# Side-chain recognition between a minibinder and a DUF835 domain

An isoleucine projects from a helix of the target, a DUF835 domain-containing protein from Candidatus Methanomassiliicoccus intestinalis. Prolines lie beside it, with tryptophans, lysines and an arginine elsewhere in the site. The binder is a helical protein of 73 residues.

Target sequence: MTLRCDTKIYLFEEKKPWNTNIAVRNEINNGKRILYVSKVPLPILKSQLDAPDHLINLKWFSARPEPDCVSPLNVEALSRTIKEFISHGPNGVIVLNGIDVMSNWTYFSKIYATLQNIKQIVSQNDHTLIITIDPTSIDARKLHLLETLVDKIVSKKSKSI

Starting binder: SIIDKILEIFKEAKIVADNDSLSDHEKYEKQFKILKDNLGGLFSEKKIIDILAVFYDHDDVDEQRTALKQVLN

Computed backbone of the complex, before any changes:
């Protein structure tokens, strides 16, 4: 899976983040900085990505008060985490795997407003955003809103490898 | 075979995954302990995490079997 240079905001619709992680590994191989915020535990994610520590910043969607956790209750913390990552350099890739987890704790209207703000920040700073989600994990209205937010949708019907 | 043994262990990991009374952190810790208790004499802790990642990546047993062949190569 190879990301297009003219496309900034992606939605990957897949049961597991297989094509997302292929795209991320390709960007790591191109020397890009990665912020990956995930519902998947960090040891598992590290194994899946198998990447140099200096290129990847891994966060876990968890309410635990650990420095490597981002609370799914706190959409403002997600925004701050992304802004801080962007401030450290150009051409980064940001991956969000856990919008479904956030929607269990926070009204979707608030999540969507936060994502619209993040989209603006990412686009204005020449970064890339990947939202990866199981399309069956949220209702069709919420999925439709995500689909309208992004520049490109990659589904399980699309294969790039 | 060792892959068949690991797939049986994954059934225990599935029971943990389906326990809605556990946090995601508790699920991971229990699953890691199950694998370490069963496979710790055969594989390093890093390899055990790589094996557990197959469980997280695939719900389907045939896909898990294929991925395990690569992990154990």
């Amino acid at each position: 899976m190879t990301l297009r240079c003219d496309t900034k905001i992606y939605l990957f619709e897949e049961k597991k983040p297989w094509n997302t992680n292929i795209a991320v590994r390709n960007e790591i191989n191109n020397g890009k900085r990665i912020l990956y915020v995930s519902k998947v535990p960090l040891p598992i994610l590290k194994s899946q990505l198998d990447a140099p520590d200096h290129l990847i910043n891994l966060k876990w969607f968890s309410a635990r008060p650990e420095p490597d956790c981002v609370s799914p209750l706190n959409v403002e913390a997600l925004s701050r985490t992304i802004k801080e990552f962007i401030s450290h350099g150009p051409n980064g890739v940001i991956v969000l795997n856990g919008i479904d987890v956030m929607s269990n704790w926070t009204y979707f209207s608030k999540i969507y407003a936060t994502l619209q703000n993040i989209k603006q920040i990412v686009s204005q700073n020449d970064h890339t955003l990947i939202i990866t989600i199981d399309p069956t994990s949220i209702d069709a209205r919420k999925l439709h809103l995500l689909e309208t937010l992004v520049d490109k949708i990659v589904s399980k019907k699309s294969k790039s490898i | 075979s060792i892959i068949d043994k690991i797939l049986e262990i994954f059934k225990e990991a599935k029971i943990v995954a389906d326990n809605d009374s556990l946090s995601d952190h508790e699920k991971y810790e229990k699953q890691f302990k199950i694998l370490k208790d069963n496979l710790g004499g055969l594989f390093s802790e890093k390899k055990i995490i790589d094996i557990l990642a197959v469980f997280y990546d695939h719900d389907d047993v045939d896909e898990q079997r294929t991925a395990l062949k690569q992990v154990l190569n």

All structures here, and all judgments of whether binding rises, falls or holds, are computed rather than measured. Each trial is compared with the parent sequence, the best design up to that point.

## His25 to Phe and Asp59 to Asn

The binder's His25 rests against the target's Trp60 and Arg64, while its Asp59 forms salt bridges with the target's Lys15 and Lys16. Set against the parent sequence, the variant is predicted to bind far more weakly.

No reliable arrangement emerges. Asparagine lacks the charge that suits the lysines, and phenylalanine lacks histidine's polar nitrogens, so either substitution could be responsible.

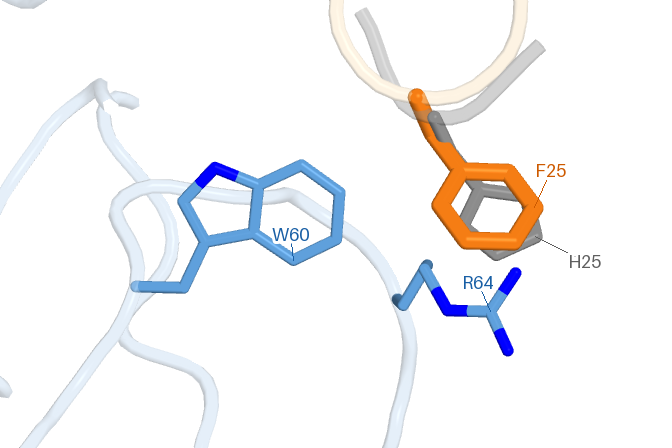
His25 to Phe near the target's Trp60 and Arg64, with the old side chain gray, the new one orange and target residues blue. In every panel, a dashed line is a polar contact in that particular model; the discussion ignores those that don't recur across predictions.

## Ile49 to Leu and Leu52 to Val

On the binder's third helix, Ile49 meets the target's Pro43 and Leu52 meets its Ile44. Predicted binding worsens sharply.

The variant cannot be placed with confidence. Both substitutions stay nonpolar, which suggests that branching or reach also matters here.

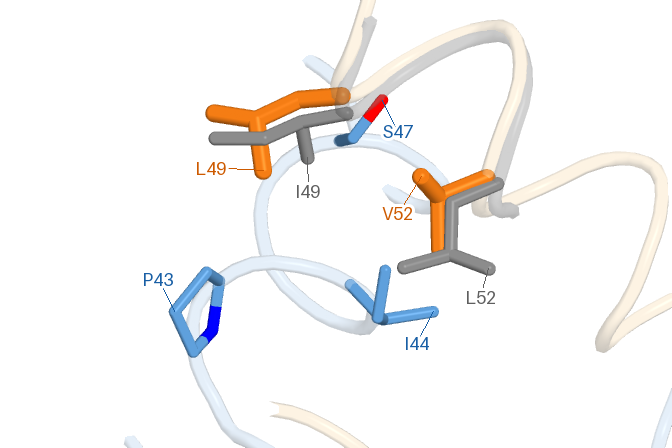
Ile49 to Leu and Leu52 to Val beside the target's Pro43, Ile44 and Ser47.

## Tyr28 to His, Asp57 to His and Glu63 to Ala

The binder's Tyr28 covers the target's Pro41, Pro43 and Ile44. Asp57 hydrogen-bonds to the target's Gln48 and, through its own backbone, to Trp18, which the binder's Glu63 grazes. The substitutions are predicted to leave binding about unchanged.

The binder, however, sits differently. His28 hydrogen-bonds to the backbone of the target's Ala63 and touches Arg64, Pro65 and Ser71, while His57 hydrogen-bonds to the target's Trp105 and Thr106. The binder's Ala63 has no steady partner. New contacts may offset those lost, and the parent sequence stays.

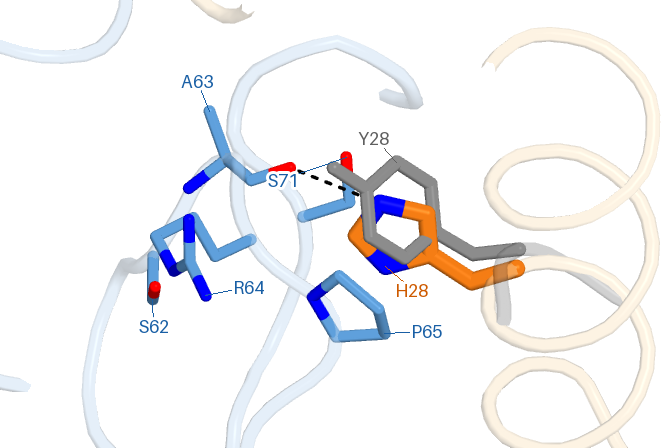
Tyr28 to His near the target's Ala63, Arg64, Pro65 and Ser71, with the old binder laid onto the new pose.

## Ala53 to Val and Glu63 to Gln

The binder's Ala53 lies against the target's Ile44, and Glu63 brushes the target's Trp18. The pair is a predicted loss for binding.

The modelled position is uncertain. Valine may crowd Ile44, though the lost charge at 63 could contribute.

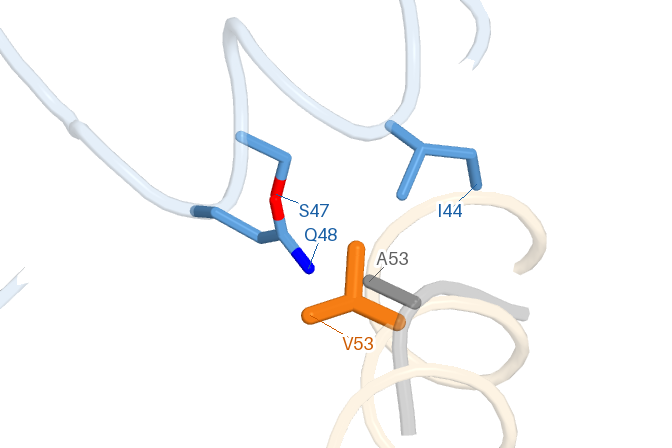
Ala53 to Val beside the target's Ile44, Ser47 and Gln48.

## Asp24 to Lys and Tyr28 to Leu

On the binder's second helix, Asp24 skims the target's Lys39 and Trp60, and Tyr28 spans the prolines and Ile44. With these substitutions, recognition is expected to deteriorate severely.

No dependable complex results. Leucine lacks the flat ring that suits proline, and lysine brings positive charge toward a basic neighborhood; either may count.

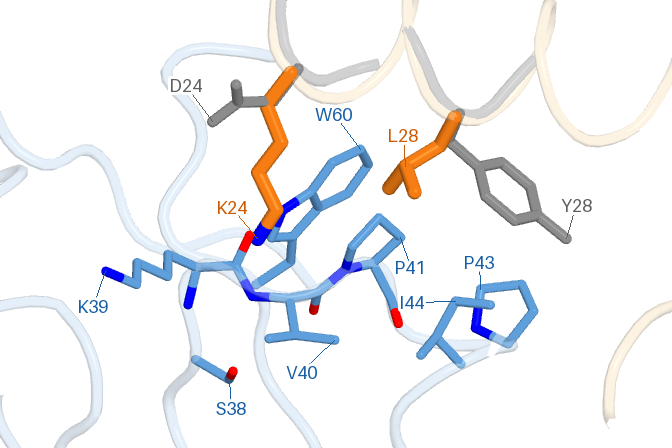
Tyr28 to Leu and Asp24 to Lys, laid onto the earlier pose near the target's Lys39, Pro41, Pro43, Ile44 and Trp60.

## Asp24 to Gly and Asp57 to Ala

The binder's Asp24 is marginal to the interface, whereas Asp57 bonds to the target's Gln48 and Trp18. The variant is predicted to bind more tightly, and it becomes the parent sequence.

Gly24 only grazes Trp60. Ala57 gives up Gln48 but keeps the Trp18 hydrogen bond, which needs only the binder's backbone. These contacts do not explain the gain.

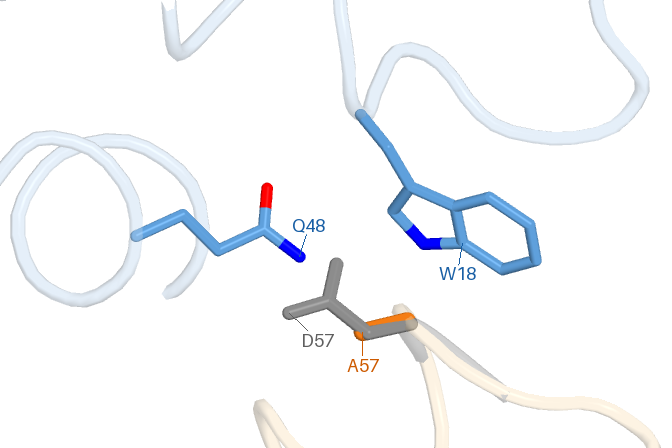
Asp57 to Ala beside the target's Trp18 and Gln48.

## Ala13 to Leu, Leu42 to Ile and Ala57 to Asp

The binder's Ala13 and Leu42 have no steady target partners, and Ala57 makes the backbone bond to the target's Trp18. Computed binding worsens greatly.

Asp57 regains Gln48, but the Trp18 bond is absent. Leu13 and Ile42 stay clear of the target and may disturb the binder's own packing.

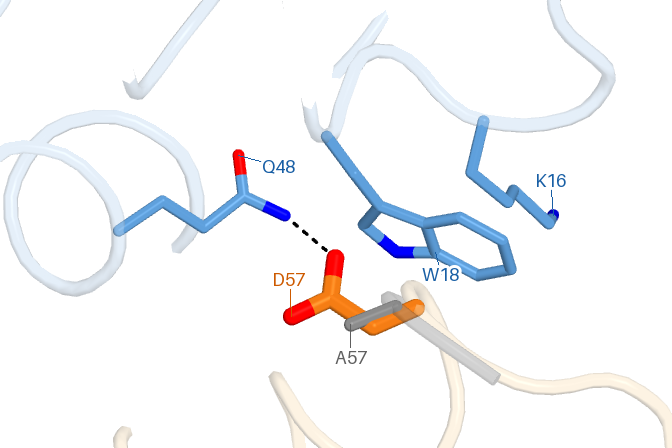
Ala57 to Asp near the target's Lys16, Trp18 and Gln48.

## Ala53 to Ser and Asp59 to Tyr

The binder's Ala53 touches the target's Ile44, and Asp59, in a loop, pairs with the target's Lys15 and Lys16. The substitutions are predicted to weaken binding greatly.

The placement is unreliable. Serine brings a hydroxyl to a nonpolar contact, and tyrosine, like asparagine earlier, cannot form salt bridges. Both are plausible costs.

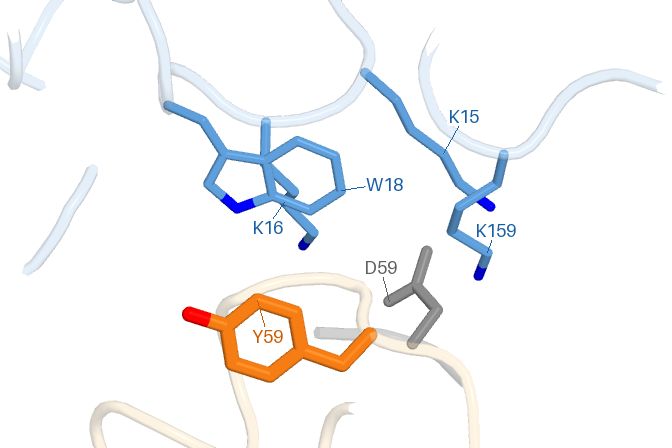
Asp59 to Tyr, laid onto the earlier pose near the target's Lys15, Lys16 and Trp18.

## Tyr56 to Trp and Ala57 to Arg

The binder's Tyr56 leans on the target's Pro41 and Ile44, and its backbone bonds to Lys16; Ala57's backbone bonds to Trp18. The pair is a large predicted loss.

No convincing complex appears. The larger ring may not fit, or arginine may be unwelcome near the target's lysines.

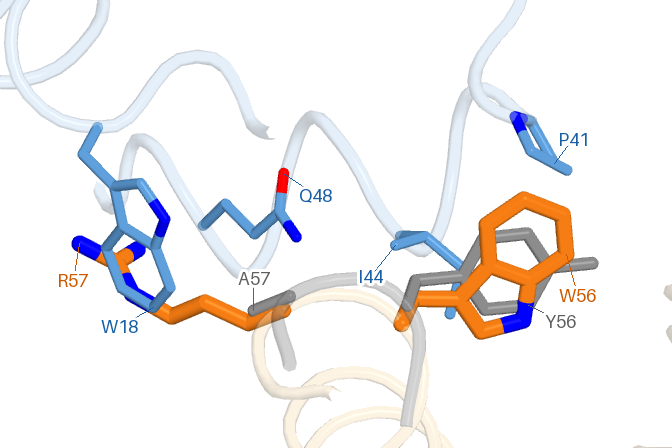
Tyr56 to Trp and Ala57 to Arg among the target's Trp18, Pro41, Ile44 and Gln48.

## Ala53 to Leu and Asp60 to Val

The binder's Ala53 abuts the target's Ile44, while Asp60, in a loop, makes no lasting contact. Recognition is expected to deteriorate sharply.

The binder's position is unresolved. Leucine may be too bulky beside Ile44, although valine could also reshape the loop carrying Asp59.

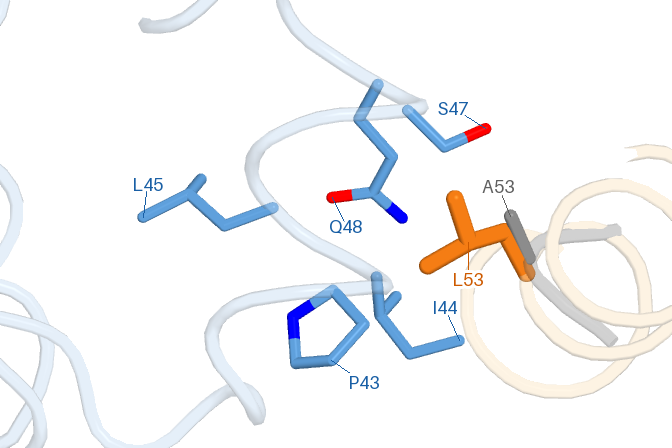
Ala53 to Leu, laid onto the earlier pose beside the target's Pro43, Ile44, Ser47 and Gln48.

## Ala53 to Gly and Tyr56 to Ala

The binder's Ala53 and Tyr56 both contact the target's Ile44, with Tyr56 also reaching Pro41 and Lys16. The variant is predicted to bind more weakly than the parent sequence.

The binder shifts. Gly53 has no steady partner, and Ala56 touches the target's Trp105 and makes a backbone bond to Asn104. Removing nonpolar cover from Ile44 probably undermines the original fit.

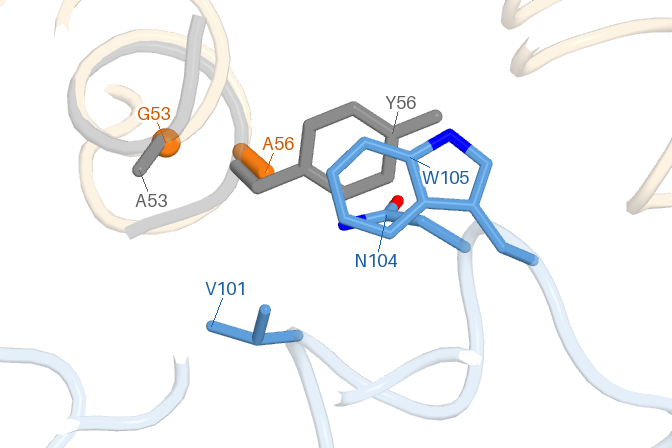
Tyr56 to Ala and Ala53 to Gly near the target's Val101, Asn104 and Trp105, with the old binder laid onto the new pose.

## Ala53 to Pro and Glu63 to Gln

The binder's Ala53 faces the target's Ile44 from within a helix, and Glu63 lightly touches the target's Trp18. Predicted binding falls steeply.

No trustworthy arrangement is found. Proline lacks the amide hydrogen that a helix needs, which may explain why this pair fares worse than valine with the same Gln63.

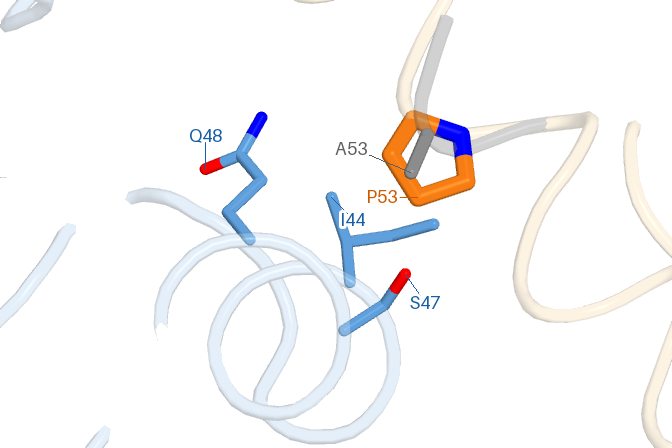
Ala53 to Pro, laid onto the earlier pose beside the target's Ile44, Ser47 and Gln48.

## Ser23 to Asp and Ala57 to Asp

The binder's Ser23, in a loop, has no steady partner, and Ala57 bonds through its backbone to the target's Trp18. The substitutions are predicted to strengthen binding, and both enter the parent sequence.

Asp23 forms a salt bridge with the target's Arg64, while Asp57 hydrogen-bonds to Gln48 and keeps Trp18. Either may supply the gain. Asp57 is evidently tolerated, so its earlier setback more likely involves Leu13 or Ile42.

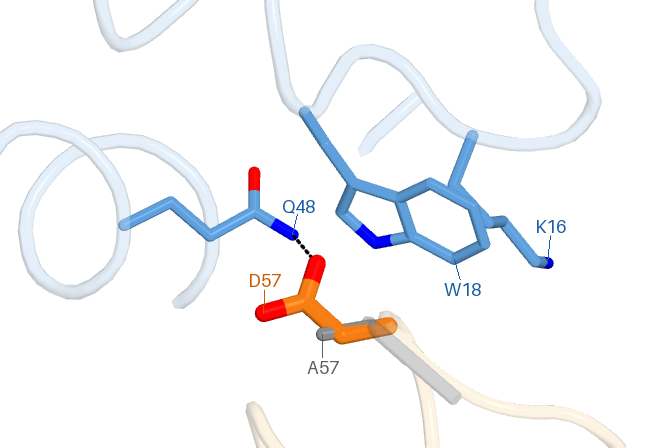
Ala57 to Asp near the target's Lys16, Trp18 and Gln48.

## Asp23 to Gln, Glu26 to Leu and Tyr56 to Ser

The binder's Asp23 pairs with the target's Arg64, which Glu26 skims, and Tyr56 lies over the target's Pro41 and Ile44. Together the substitutions are a heavy predicted loss.

The variant has no well-defined placement. Losing acidic groups near Arg64 and losing the ring over Ile44 are both likely costs.

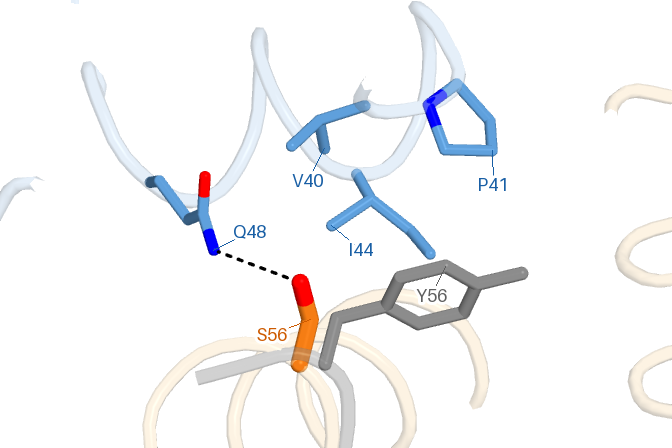
Tyr56 to Ser near the target's Pro41, Ile44 and Gln48.

## Asn19 to Asp, Gly24 to Asp and Gly41 to Ser

The binder's Asn19 and Gly41 make no lasting target contact, and Gly24 grazes the target's Trp60. Recognition is expected to improve, and this variant becomes the parent sequence.

Contacts at these positions hardly change and do not explain the result. Replacing helical glycines may steady the binder, or added negative charge may suit the basic site.

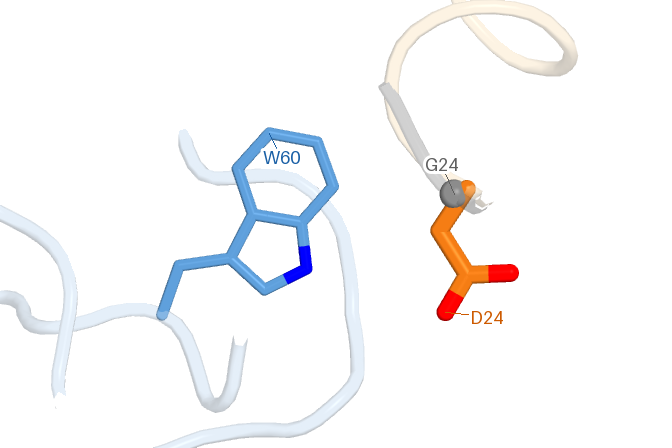
Gly24 to Asp beside the target's Trp60.

## Ile49 to Leu and Ala53 to Trp

The binder's Ile49 meets the target's Pro43, and Ala53 meets its Ile44. The variant is predicted to bind far more weakly, so the parent sequence stands.

Leu49 keeps Pro43, Trp53 touches Ile44 and hydrogen-bonds to Gln48, and the binder's Lys46 gains a bond to the target's Ser47. Asp57, however, loses its bond to Gln48. The large ring may strain a close fit, though Leu49 also appears in an earlier setback.

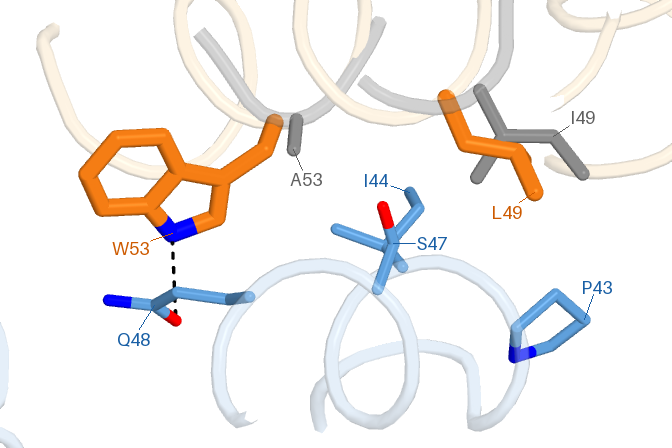
Ala53 to Trp and Ile49 to Leu beside the target's Pro43, Ile44, Ser47 and Gln48.

## The final design and its interface

The best design differs from the start by Asn19 to Asp, Ser23 to Asp and Gly41 to Ser, with positions 24 and 57 back at aspartate. It is predicted to bind far better, through a confidently modelled interface.

Final binder: SIIDKILEIFKEAKIVADDDSLDDHEKYEKQFKILKDNLGSLFSEKKIIDILAVFYDHDDVDEQRTALKQVLN

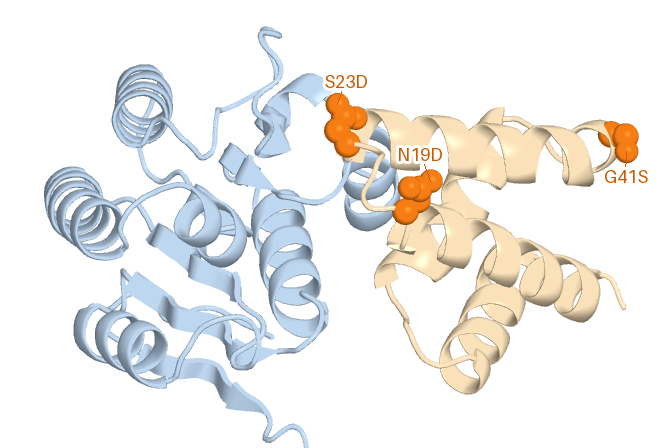
The final complex, with the target pale blue, the binder pale orange and side chains that differ from the start as orange spheres.

The predictions favor a close nonpolar fit over the target's Pro41, Pro43 and Ile44, supplied by the binder's aromatic Tyr28 and Tyr56, aliphatic Ile49 and Leu52, and small Ala53. Every variant replacing Ala53 or Tyr56 fares worse, although each carries another substitution.

Around this center they favor acidic binder residues facing basic ones: Asp59 for the target's Lys15 and Lys16, and Asp23 for Arg64. The binder's His25 lies against the target's Trp60 and Arg64 and hydrogen-bonds to Ser62, Asp50 bonds to Ser47, and His58 rests on Trp18. Position 57 accepts alanine or aspartate, the latter adding a bond to the target's Gln48.

The predictions argue against bulk, polarity, glycine or proline at binder position 53, resizing the tyrosines, and removing the charges that face the target's lysines and arginine.